Interviewer: What surface of the target does this antibody cover?

Designer: A mostly helical face of ARAD1C25916p, from Saccharomycetales, with some neighbouring strand residues. All structures and binding effects described here are computed predictions, not laboratory measurements.

Interviewer: The target sequence is: MTNDLQYQFSVTVPFETSRQANIALKSLDPDPELKPDQLNKVLSVKGNDLCATFSAVTDRTLRVGVNSFFDNLNLVVECMDQLDTVRG

The starting Fv, numbered sequentially along each chain, is: VH: EVQLLESGGGLVQPGGSLRLSCAASGFIGRLAELSWVRQAPGKGLEWVSTIIWAASFTYDAESVKGRFTISRDNSKNTLYLQMNSLRAEDTAVYYCAKRPNKFRGGEPGKYLDPWGQGTLVTVSS VL: QSALTQPRSVSGSPGQSVTISCTGTRSDDGLLDYVSWYQQHPGKAPKVIIYDVSKRPSGVPDRFSGSKSGNTASLTISGLQAEDEADYYCSAYIDFAWLFGGGTKVTVL

Here is the predicted structure of the unmutated complex.
């Protein structure tokens, strides 16, 4: 049962600045995983890049976690783009 | 609004290679999700491959994994499908299609709109 | 592995209603919670006509409606017209992958 998180995937999302990457980090990582024995997600910032590492019990659970991450990140990125337009 | 236009289809022999292009007009967005979907003559729709634009995250159908590669060129606003080791069963019209950026409730849509017009790939001796 | 089952064909006379079913193989996976429907005329690209089970995109006539009950989604075309003769596909999104039903040919008699 322990260490059943055998499916791992990492993704790097580039931003224009580290400030943008950190805003995305803060917006996306507010809550602990509800089922930590099934899915683990670790977010960090390296330079201008938001880095996400996922570990899951199955490939399907991994894809669900990665898909949710991109869906939520897309909302955050749209908010950043709107702020840039206003500054414009 | 985004418009998609496929090109690069044609006649190719089994074992050959072909690269399809999908030119986008309009803003793609850095996390846009785009897919290739194919349709064999007289048959239904079959998903082929998906990409998240800026992240270069890709996911391929098992039937094409290892043979097809989805990619993009941001400077040309163009999506590609590199097809290697082609087989007769790969004969189809290939469409590119996009999940909508905007979504009620804060999530991208769970449907494909727009679609390109398609480009025909024929794998035959 | 999930699959979406549609009838091969349905037919109706002008002015009648036809209903196309889309049945999943697993009732507990939420597959049909966001089903979409596509219309395809011969030689043309598919066009979304229903999304999120029952919502119509702008420009799609209100004679097209969608619903879901249990493990079956349905597309209903009321007031059937000649231009409704086409192939119809249901679809579900599975985290970067798209599942399509086998398609249903609608014939207007």
């Amino acid at each position: 049962m322990t260490n059943d998180l055998q499916y791992q995937f990492s993704v790097t999302v580039p931003f224009e600045t580290s400030r943008q990457a950190n805003i995305a980090l803060k917006s996306l990582d507010p809550d602990p995983e509800l089922k930590p024995d099934q899915l683990n997600k670790v977010l960090s910032v390296k330079g201008n890049d938001l880095c996400a590492t996922f570990s899951a019990v199955t490939d399907r659970t991994l894809r669900v976690g990665v898909n949710s991450f991109f869906d939520n990140l897309n909302l955050v990125v749209e908010c950043m783009d709107q702020l840039d337009t206003v500054r414009g | 609004e985004v418009q998609l236009l496929e090109s690069g289809g044609g006649l190719v022999q089994p074992g050959g290679s072909l690269r399809l292009s999908c030119a986008a007009s309009g803003f793609i967005g850095r996390l846009a999700e785009l897919s290739w979907v194919r349709q064999a003559p007289g048959k239904g729709l079959e998903w082929v491959s998906t990409i998240i634009w800026a992240a270069s995250f890709t996911y391929d159908a098992e039937s094409v994994k290892g043979r097809f590669t989805i990619s993009r060129d941001n400077s040309k606003n163009t999506l590609y499908l590199q097809m290697n080791s082609l087989r007769a069963e790969d004969t189809a019209v290939y469409y590119c299609a996009k999940r909508p950026n905007k979504f009620r409730g804060g999530e991208p849509g769970k449907y494909l709109d727009p679609w390109g017009q398609g480009t025909l790939v024929t794998v035959s001796s | 592995q999930s699959a979406l089952t549609q009838p091969r064909s349905v037919s109706g006379s002008p002015g009648q209603s036809v209903t196309i079913s889309c049945t999943g193989t697993r009732s507990d996976d939420g597959l049909l919670d966001y089903v979409s429907w596509y219309q395809q005329h011969p030689g043309k690209a598919p066009k979304v006509i229903i999304y999120d089970v029952s919502k119509r995109p702008s420009g799609v006539p209100d004679r097209f409606s969608g619903s879901k009950s249990g493990n079956t989604a349905s597309l209903t075309i009321s007031g059937l017209q000649a231009e409704d003769e086409a192939d119809y596909y249901c679809s579900a999104y599975i985290d970067f992958a798209w599942l399509f039903g086998g398609g249903t040919k609608v014939t207007v008699l």

What happens with heavy-chain Glu33Leu and Tyr59Arg?

Designer: Glu33 grazes target Asn67, while Tyr59 lies against target Arg63 and hydrogen-bonds to it. The mutant is predicted to bind worse, with no reliable pose. Placing one arginine beside another may cause repulsion.

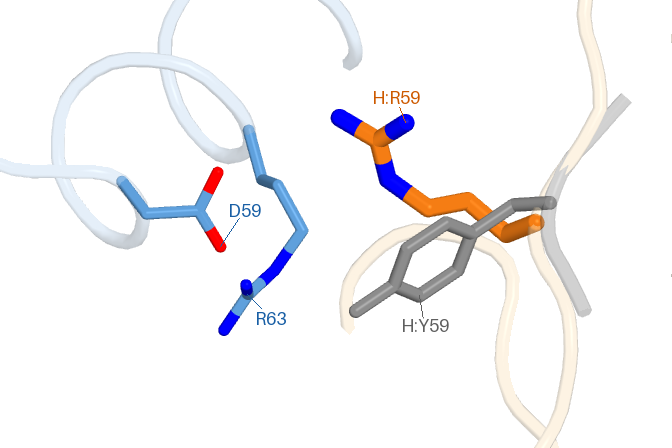
Heavy-chain Tyr59Arg near target Asp59 and Arg63, with the old side chain gray, the new orange and target residues blue. In every panel, a dashed line is a polar contact in that particular model; some don't hold up in repeat predictions, and the text doesn't count them.

Interviewer: And heavy-chain Glu33Leu alone?

Designer: Replacing that faint touch on target Asn67 leaves the modelled interaction about level. Leucine finds no lasting contact, which points to Tyr59Arg as the likelier cause of the earlier loss. The parent sequence stays.

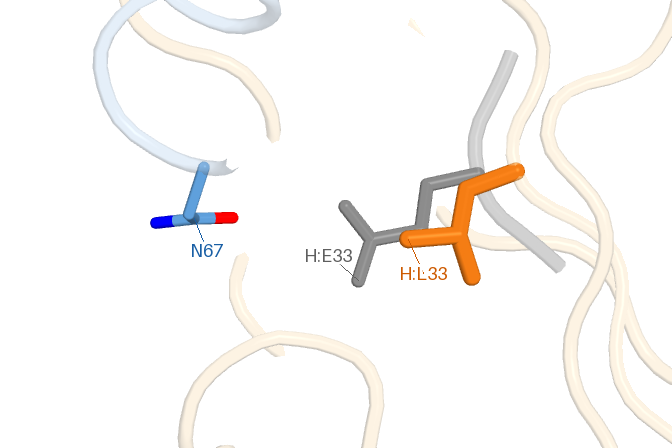
Heavy-chain Glu33Leu near target Asn67.

Interviewer: What about heavy-chain Leu31Ile with light-chain Ile94Leu?

Designer: Leu31 rests on target Leu73, Asn74 and Val77, and Ile94 has a backbone hydrogen bond to target Arg63. Predicted binding is much the same, so neither is kept. Ile31 trades target Val77 for Phe70, and Leu94 preserves the bond. These similar side chains seem roughly interchangeable.

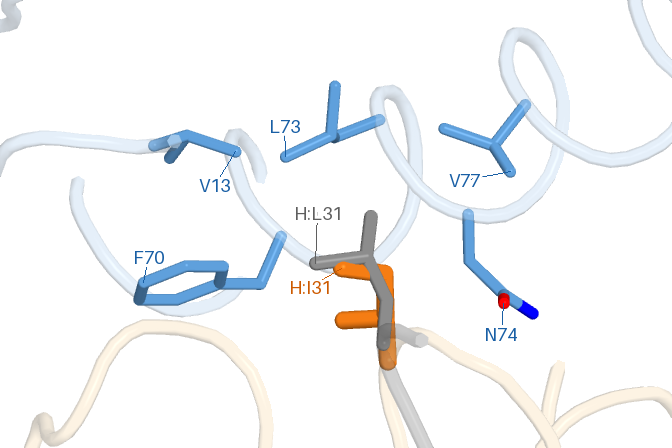
Heavy-chain Leu31Ile near target Phe70, Leu73, Asn74 and Val77.

Interviewer: Heavy-chain Leu31Glu with Pro108Ala?

Designer: Leu31 covers that largely nonpolar patch, while Pro108 has no consistent partner. This mutant is inferior by the score, and its placement is uncertain. Burying glutamate's charge is probably costly, though the two mutations aren't separated.

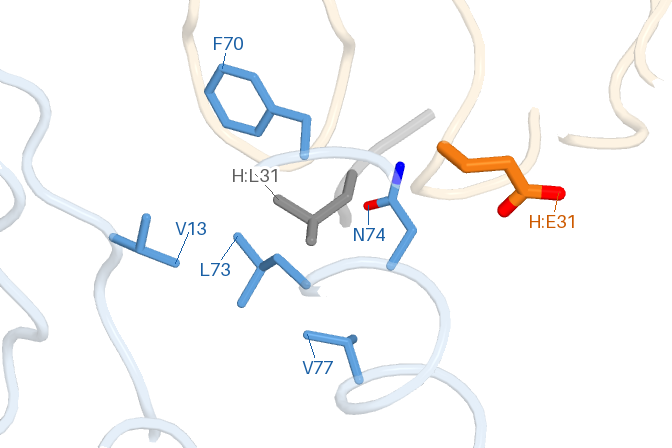
Heavy-chain Leu31Glu near target Phe70, Leu73 and Val77.

Interviewer: What does light-chain Asp95Glu do?

Designer: Asp95, in CDR-L3, forms a salt bridge with target Arg60 and a backbone hydrogen bond to Arg63, and touches Arg63, Val64 and Asn67. The modelled interaction gets far stronger, and this becomes the parent sequence. Glutamate makes the same contacts, while light-chain Ile94 loses its backbone bond, so the contacts don't explain the gain.

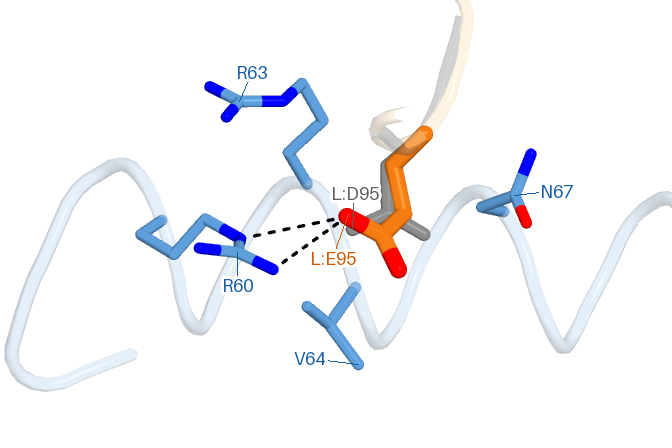
Light-chain Asp95Glu near target Arg60, Arg63, Val64 and Asn67.

Interviewer: And heavy-chain Leu31Trp with Asn101Gln?

Designer: Leu31, in CDR-H1, now touches target Leu73 and Asn74. Asn101, in CDR-H3, hydrogen-bonds to target Glu78 and has a backbone bond to Asn74. The mutant is expected to be a stronger binder, and both mutations carry forward. Trp31 spans target Val11, Val13, Phe70 and Leu73, and Gln101 bonds to Asn74. The broad ring may help by covering nonpolar surface on both strand and helix, even as heavy-chain Arg30 loses its salt bridge to target Asp81.

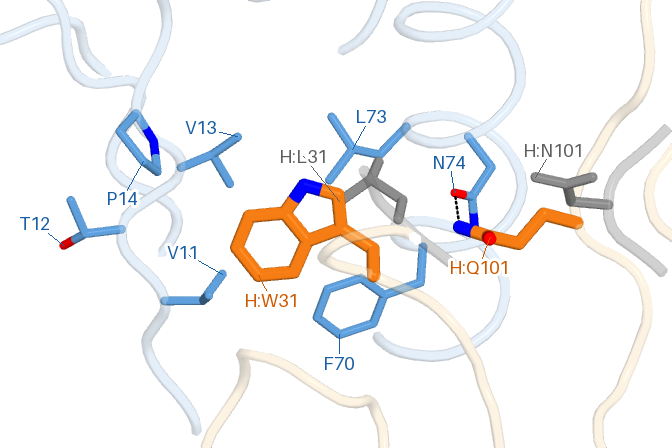
Heavy-chain Leu31Trp and Asn101Gln near target Val11, Val13, Phe70, Leu73 and Asn74.

Interviewer: How does heavy-chain Arg104Ser fare?

Designer: Arg104 has no stable contact with the target. The mutant is predicted to bind far worse. Serine has none either, but heavy-chain Gln101 loses its bond to target Asn74, and heavy-chain Pro108 leaves target Asp71. Arginine may support the loop's shape or complement the acidic surface from a distance.

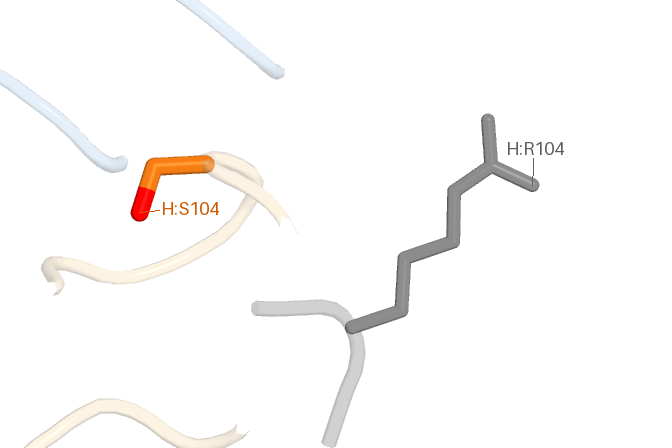
Heavy-chain Arg104Ser, with the old binder laid onto the new pose and no target residue close enough to draw.

Interviewer: Suppose heavy-chain Lys102Arg accompanies Arg104Ser?

Designer: Lys102 only brushes target Glu78, and Arg104 stands clear. The pair is far inferior by the score. Arg102 gains a backbone bond to target Asn74 and contact with Leu75, but the same two loop contacts disappear. Losing Arg104 probably still dominates.

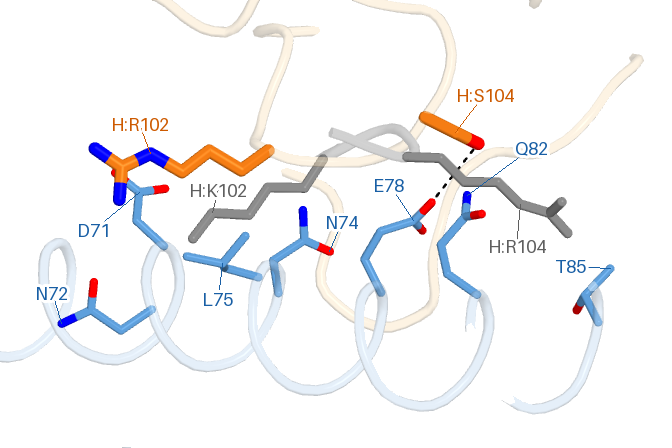
Heavy-chain Lys102Arg and Arg104Ser with target Asn74, Leu75 and Glu78.

Interviewer: What about heavy-chain Tyr59His with light-chain Tyr93Thr?

Designer: These tyrosines touch and hydrogen-bond to target Arg63 and Asn67, respectively. The modelled interaction gets much weaker. His59 keeps both kinds of contact, whereas Thr93 falls out of reach and light-chain Glu95 stops pressing on Asn67. That suggests the light-chain mutation matters more, without isolating it.

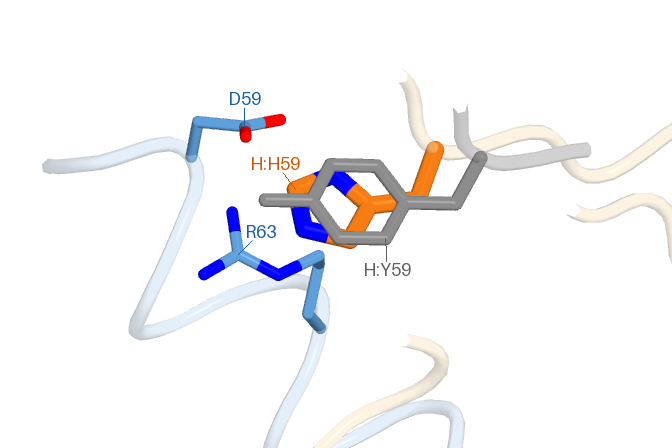
Heavy-chain Tyr59His near target Asp59 and Arg63.

Interviewer: And the heavy-chain reversion Trp31Leu?

Designer: Trp31 lies across target Val11, Val13, Phe70 and Leu73. The reversion is predicted to bind worse. Leucine reaches Phe70, Leu73 and Asn74 but neither valine. This isolates a benefit from tryptophan, plausibly its reach to the strand.

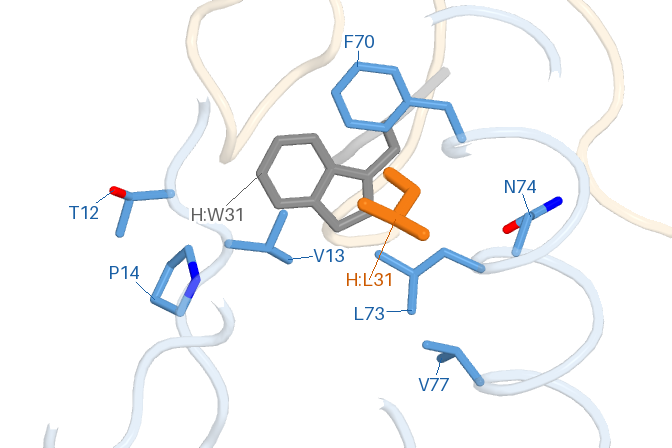
Heavy-chain Trp31Leu near target Val13, Phe70, Leu73 and Asn74.

Interviewer: Heavy-chain Pro108Ala with light-chain Phe96Tyr?

Designer: Pro108 sits against target Asp71, and Phe96 against target Arg63, Val66 and Asn67. A much weaker binder is expected. Tyr96 adds hydrogen bonds to the target backbone, but Ala108 hardly reaches Asp71, and heavy-chain Tyr59 and Gln101 lose their bonds to target Arg63 and Asn74. The new bonds apparently don't repay the disruption, which could stem from either mutation.

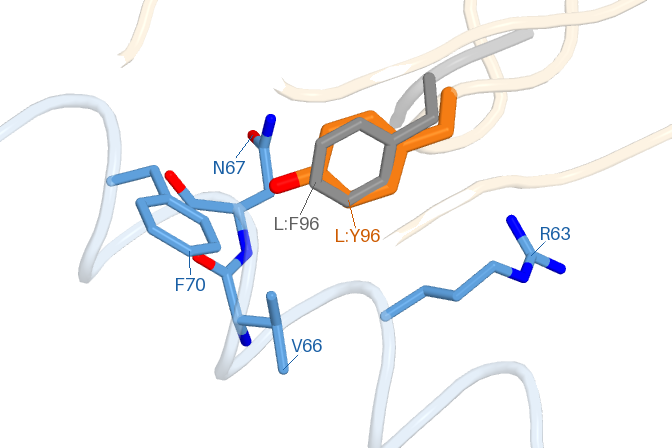
Light-chain Phe96Tyr near target Arg63, Val66 and Asn67.

Interviewer: How about heavy-chain Phe57Leu with Lys102His?

Designer: Phe57, in CDR-H2, nestles against target Phe9 and Val66, while Lys102 skims target Glu78. By the score this mutant is far inferior, and it has no dependable pose to inspect. Losing an aromatic ring from that nonpolar patch is one possible cause.

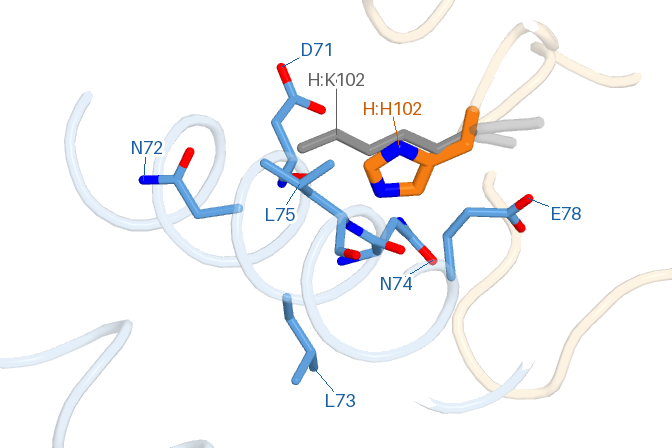
Heavy-chain Lys102His, with the mutant laid onto the parent's pose, near target Asn74, Leu75 and Glu78.

Interviewer: And the light-chain reversion Glu95Asp?

Designer: In this parent sequence, Glu95 touches target Arg63, Val64 and Asn67. The modelled interaction gets weaker. Yet aspartate keeps those contacts and adds a salt bridge to Arg60 and hydrogen bonds to Arg63 and Asn67. Again, the contacts don't account for the preference.

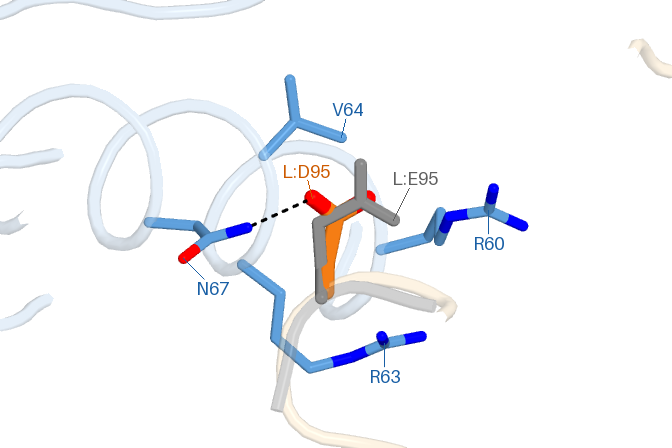
Light-chain Glu95Asp near target Arg60, Arg63, Val64 and Asn67.

Interviewer: What of heavy-chain Phe57Val with light-chain Glu95Trp?

Designer: Phe57 covers target Phe9 and Val66, and Glu95 meets target Arg63, Val64 and Asn67. This mutant is predicted to bind far worse. The pose shifts: Val57 loses touch, and Trp95 settles on target Phe9, Leu62, Arg63 and Val66. The rearrangement probably hurts, since heavy-chain Trp31 leaves target Val11 and heavy-chain Tyr59 loses its bond to Arg63.

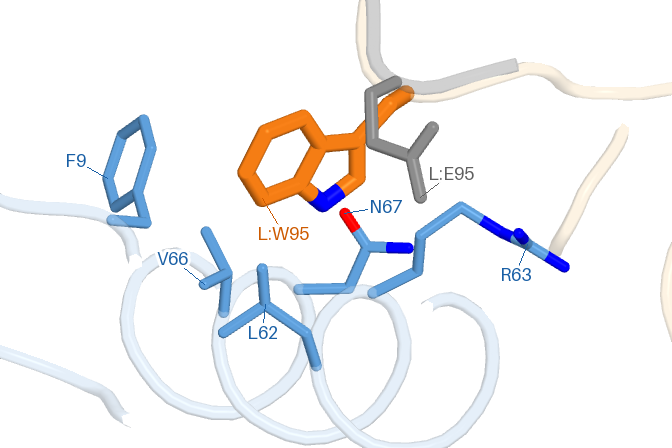
Light-chain Glu95Trp, with the old binder laid onto the new pose, near target Phe9, Leu62, Arg63 and Val66.

Interviewer: Heavy-chain Gly29Ser with Lys102His?

Designer: Gly29 has no regular partner, and Lys102 just reaches target Glu78. Predicted binding is essentially unchanged, so the parent sequence stays. Ser29 bonds to target Asn74 and His102 leans on Glu78, without evident benefit. Histidine seems tolerated, making Phe57Leu the likelier problem in their earlier pairing.

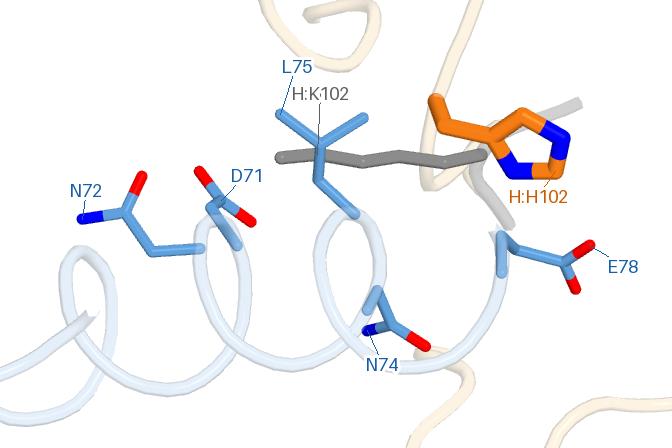
Heavy-chain Lys102His near target Asn74, Leu75 and Glu78.

Interviewer: And heavy-chain Phe57Tyr with Pro108Leu?

Designer: Phe57 contacts target Phe9 and Val66, and Pro108 contacts target Asp71. The mutant is superior by the score, and both mutations are kept. Tyr57 preserves the ring's contacts, while Leu108 extends across target Asp71, Asn74 and Leu75. That wider coverage may explain the gain, though neither mutation appears alone.

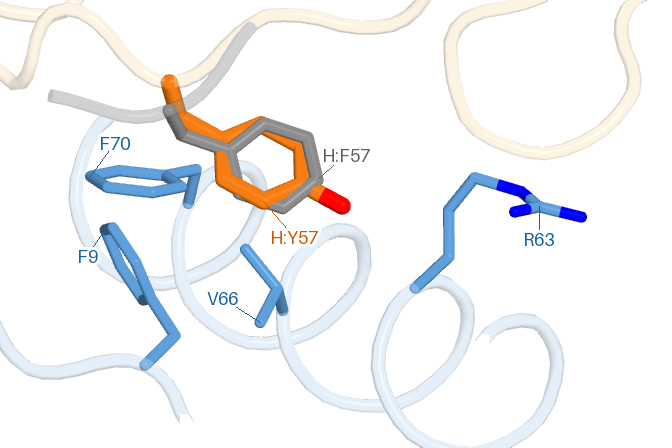
Heavy-chain Phe57Tyr near target Phe9, Arg63, Val66 and Phe70.

Interviewer: Which design comes out best overall?

Designer: That one, with heavy-chain Leu31Trp, Phe57Tyr, Asn101Gln and Pro108Leu, plus light-chain Asp95Glu. It is predicted to bind far better than the starting antibody. Its sequence is: VH: EVQLLESGGGLVQPGGSLRLSCAASGFIGRWAELSWVRQAPGKGLEWVSTIIWAASYTYDAESVKGRFTISRDNSKNTLYLQMNSLRAEDTAVYYCAKRPQKFRGGELGKYLDPWGQGTLVTVSS VL: QSALTQPRSVSGSPGQSVTISCTGTRSDDGLLDYVSWYQQHPGKAPKVIIYDVSKRPSGVPDRFSGSKSGNTASLTISGLQAEDEADYYCSAYIEFAWLFGGGTKVTVL

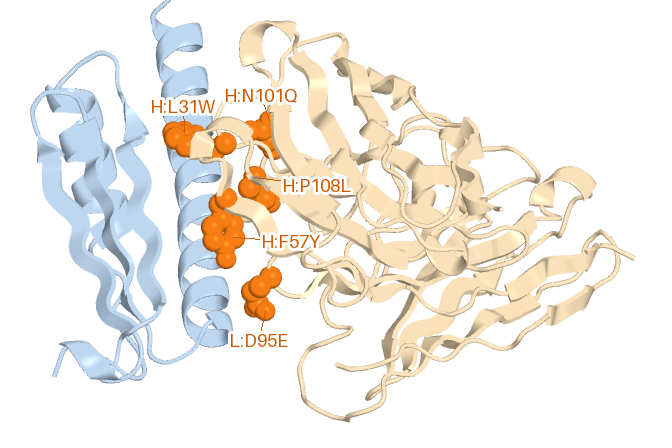
The whole final complex, with the target pale blue, the binder pale orange and side chains that differ from the start as orange spheres.

Interviewer: So what does this target want from a binder?

Designer: The predictions favor aromatic rings over its nonpolar surface: tryptophan at heavy-chain 31, linking the target's strand valines to Phe70 and Leu73, and probably phenylalanine or tyrosine at heavy-chain 57, over target Phe9 and Val66. Around target Arg63 and Asn67, they favor glutamate over aspartate at light-chain 95, accompanied by light-chain Tyr93 and Phe96 and heavy-chain Tyr59.

In the best model's heavy-chain CDR-H3, Arg99 pairs with target Asp71, Gln101 bonds to target Asn74, and Leu108 reaches target Leu75. The loop's Arg104 is favored over serine despite lacking a lasting contact.

On the less certain evidence of paired mutations, the predictions discourage a negative charge at heavy-chain 31, a positive one at heavy-chain 59, and smaller side chains at heavy-chain 57 and 108 or light-chain 93. Extra hydrogen bonds alone don't reliably strengthen the modelled interaction.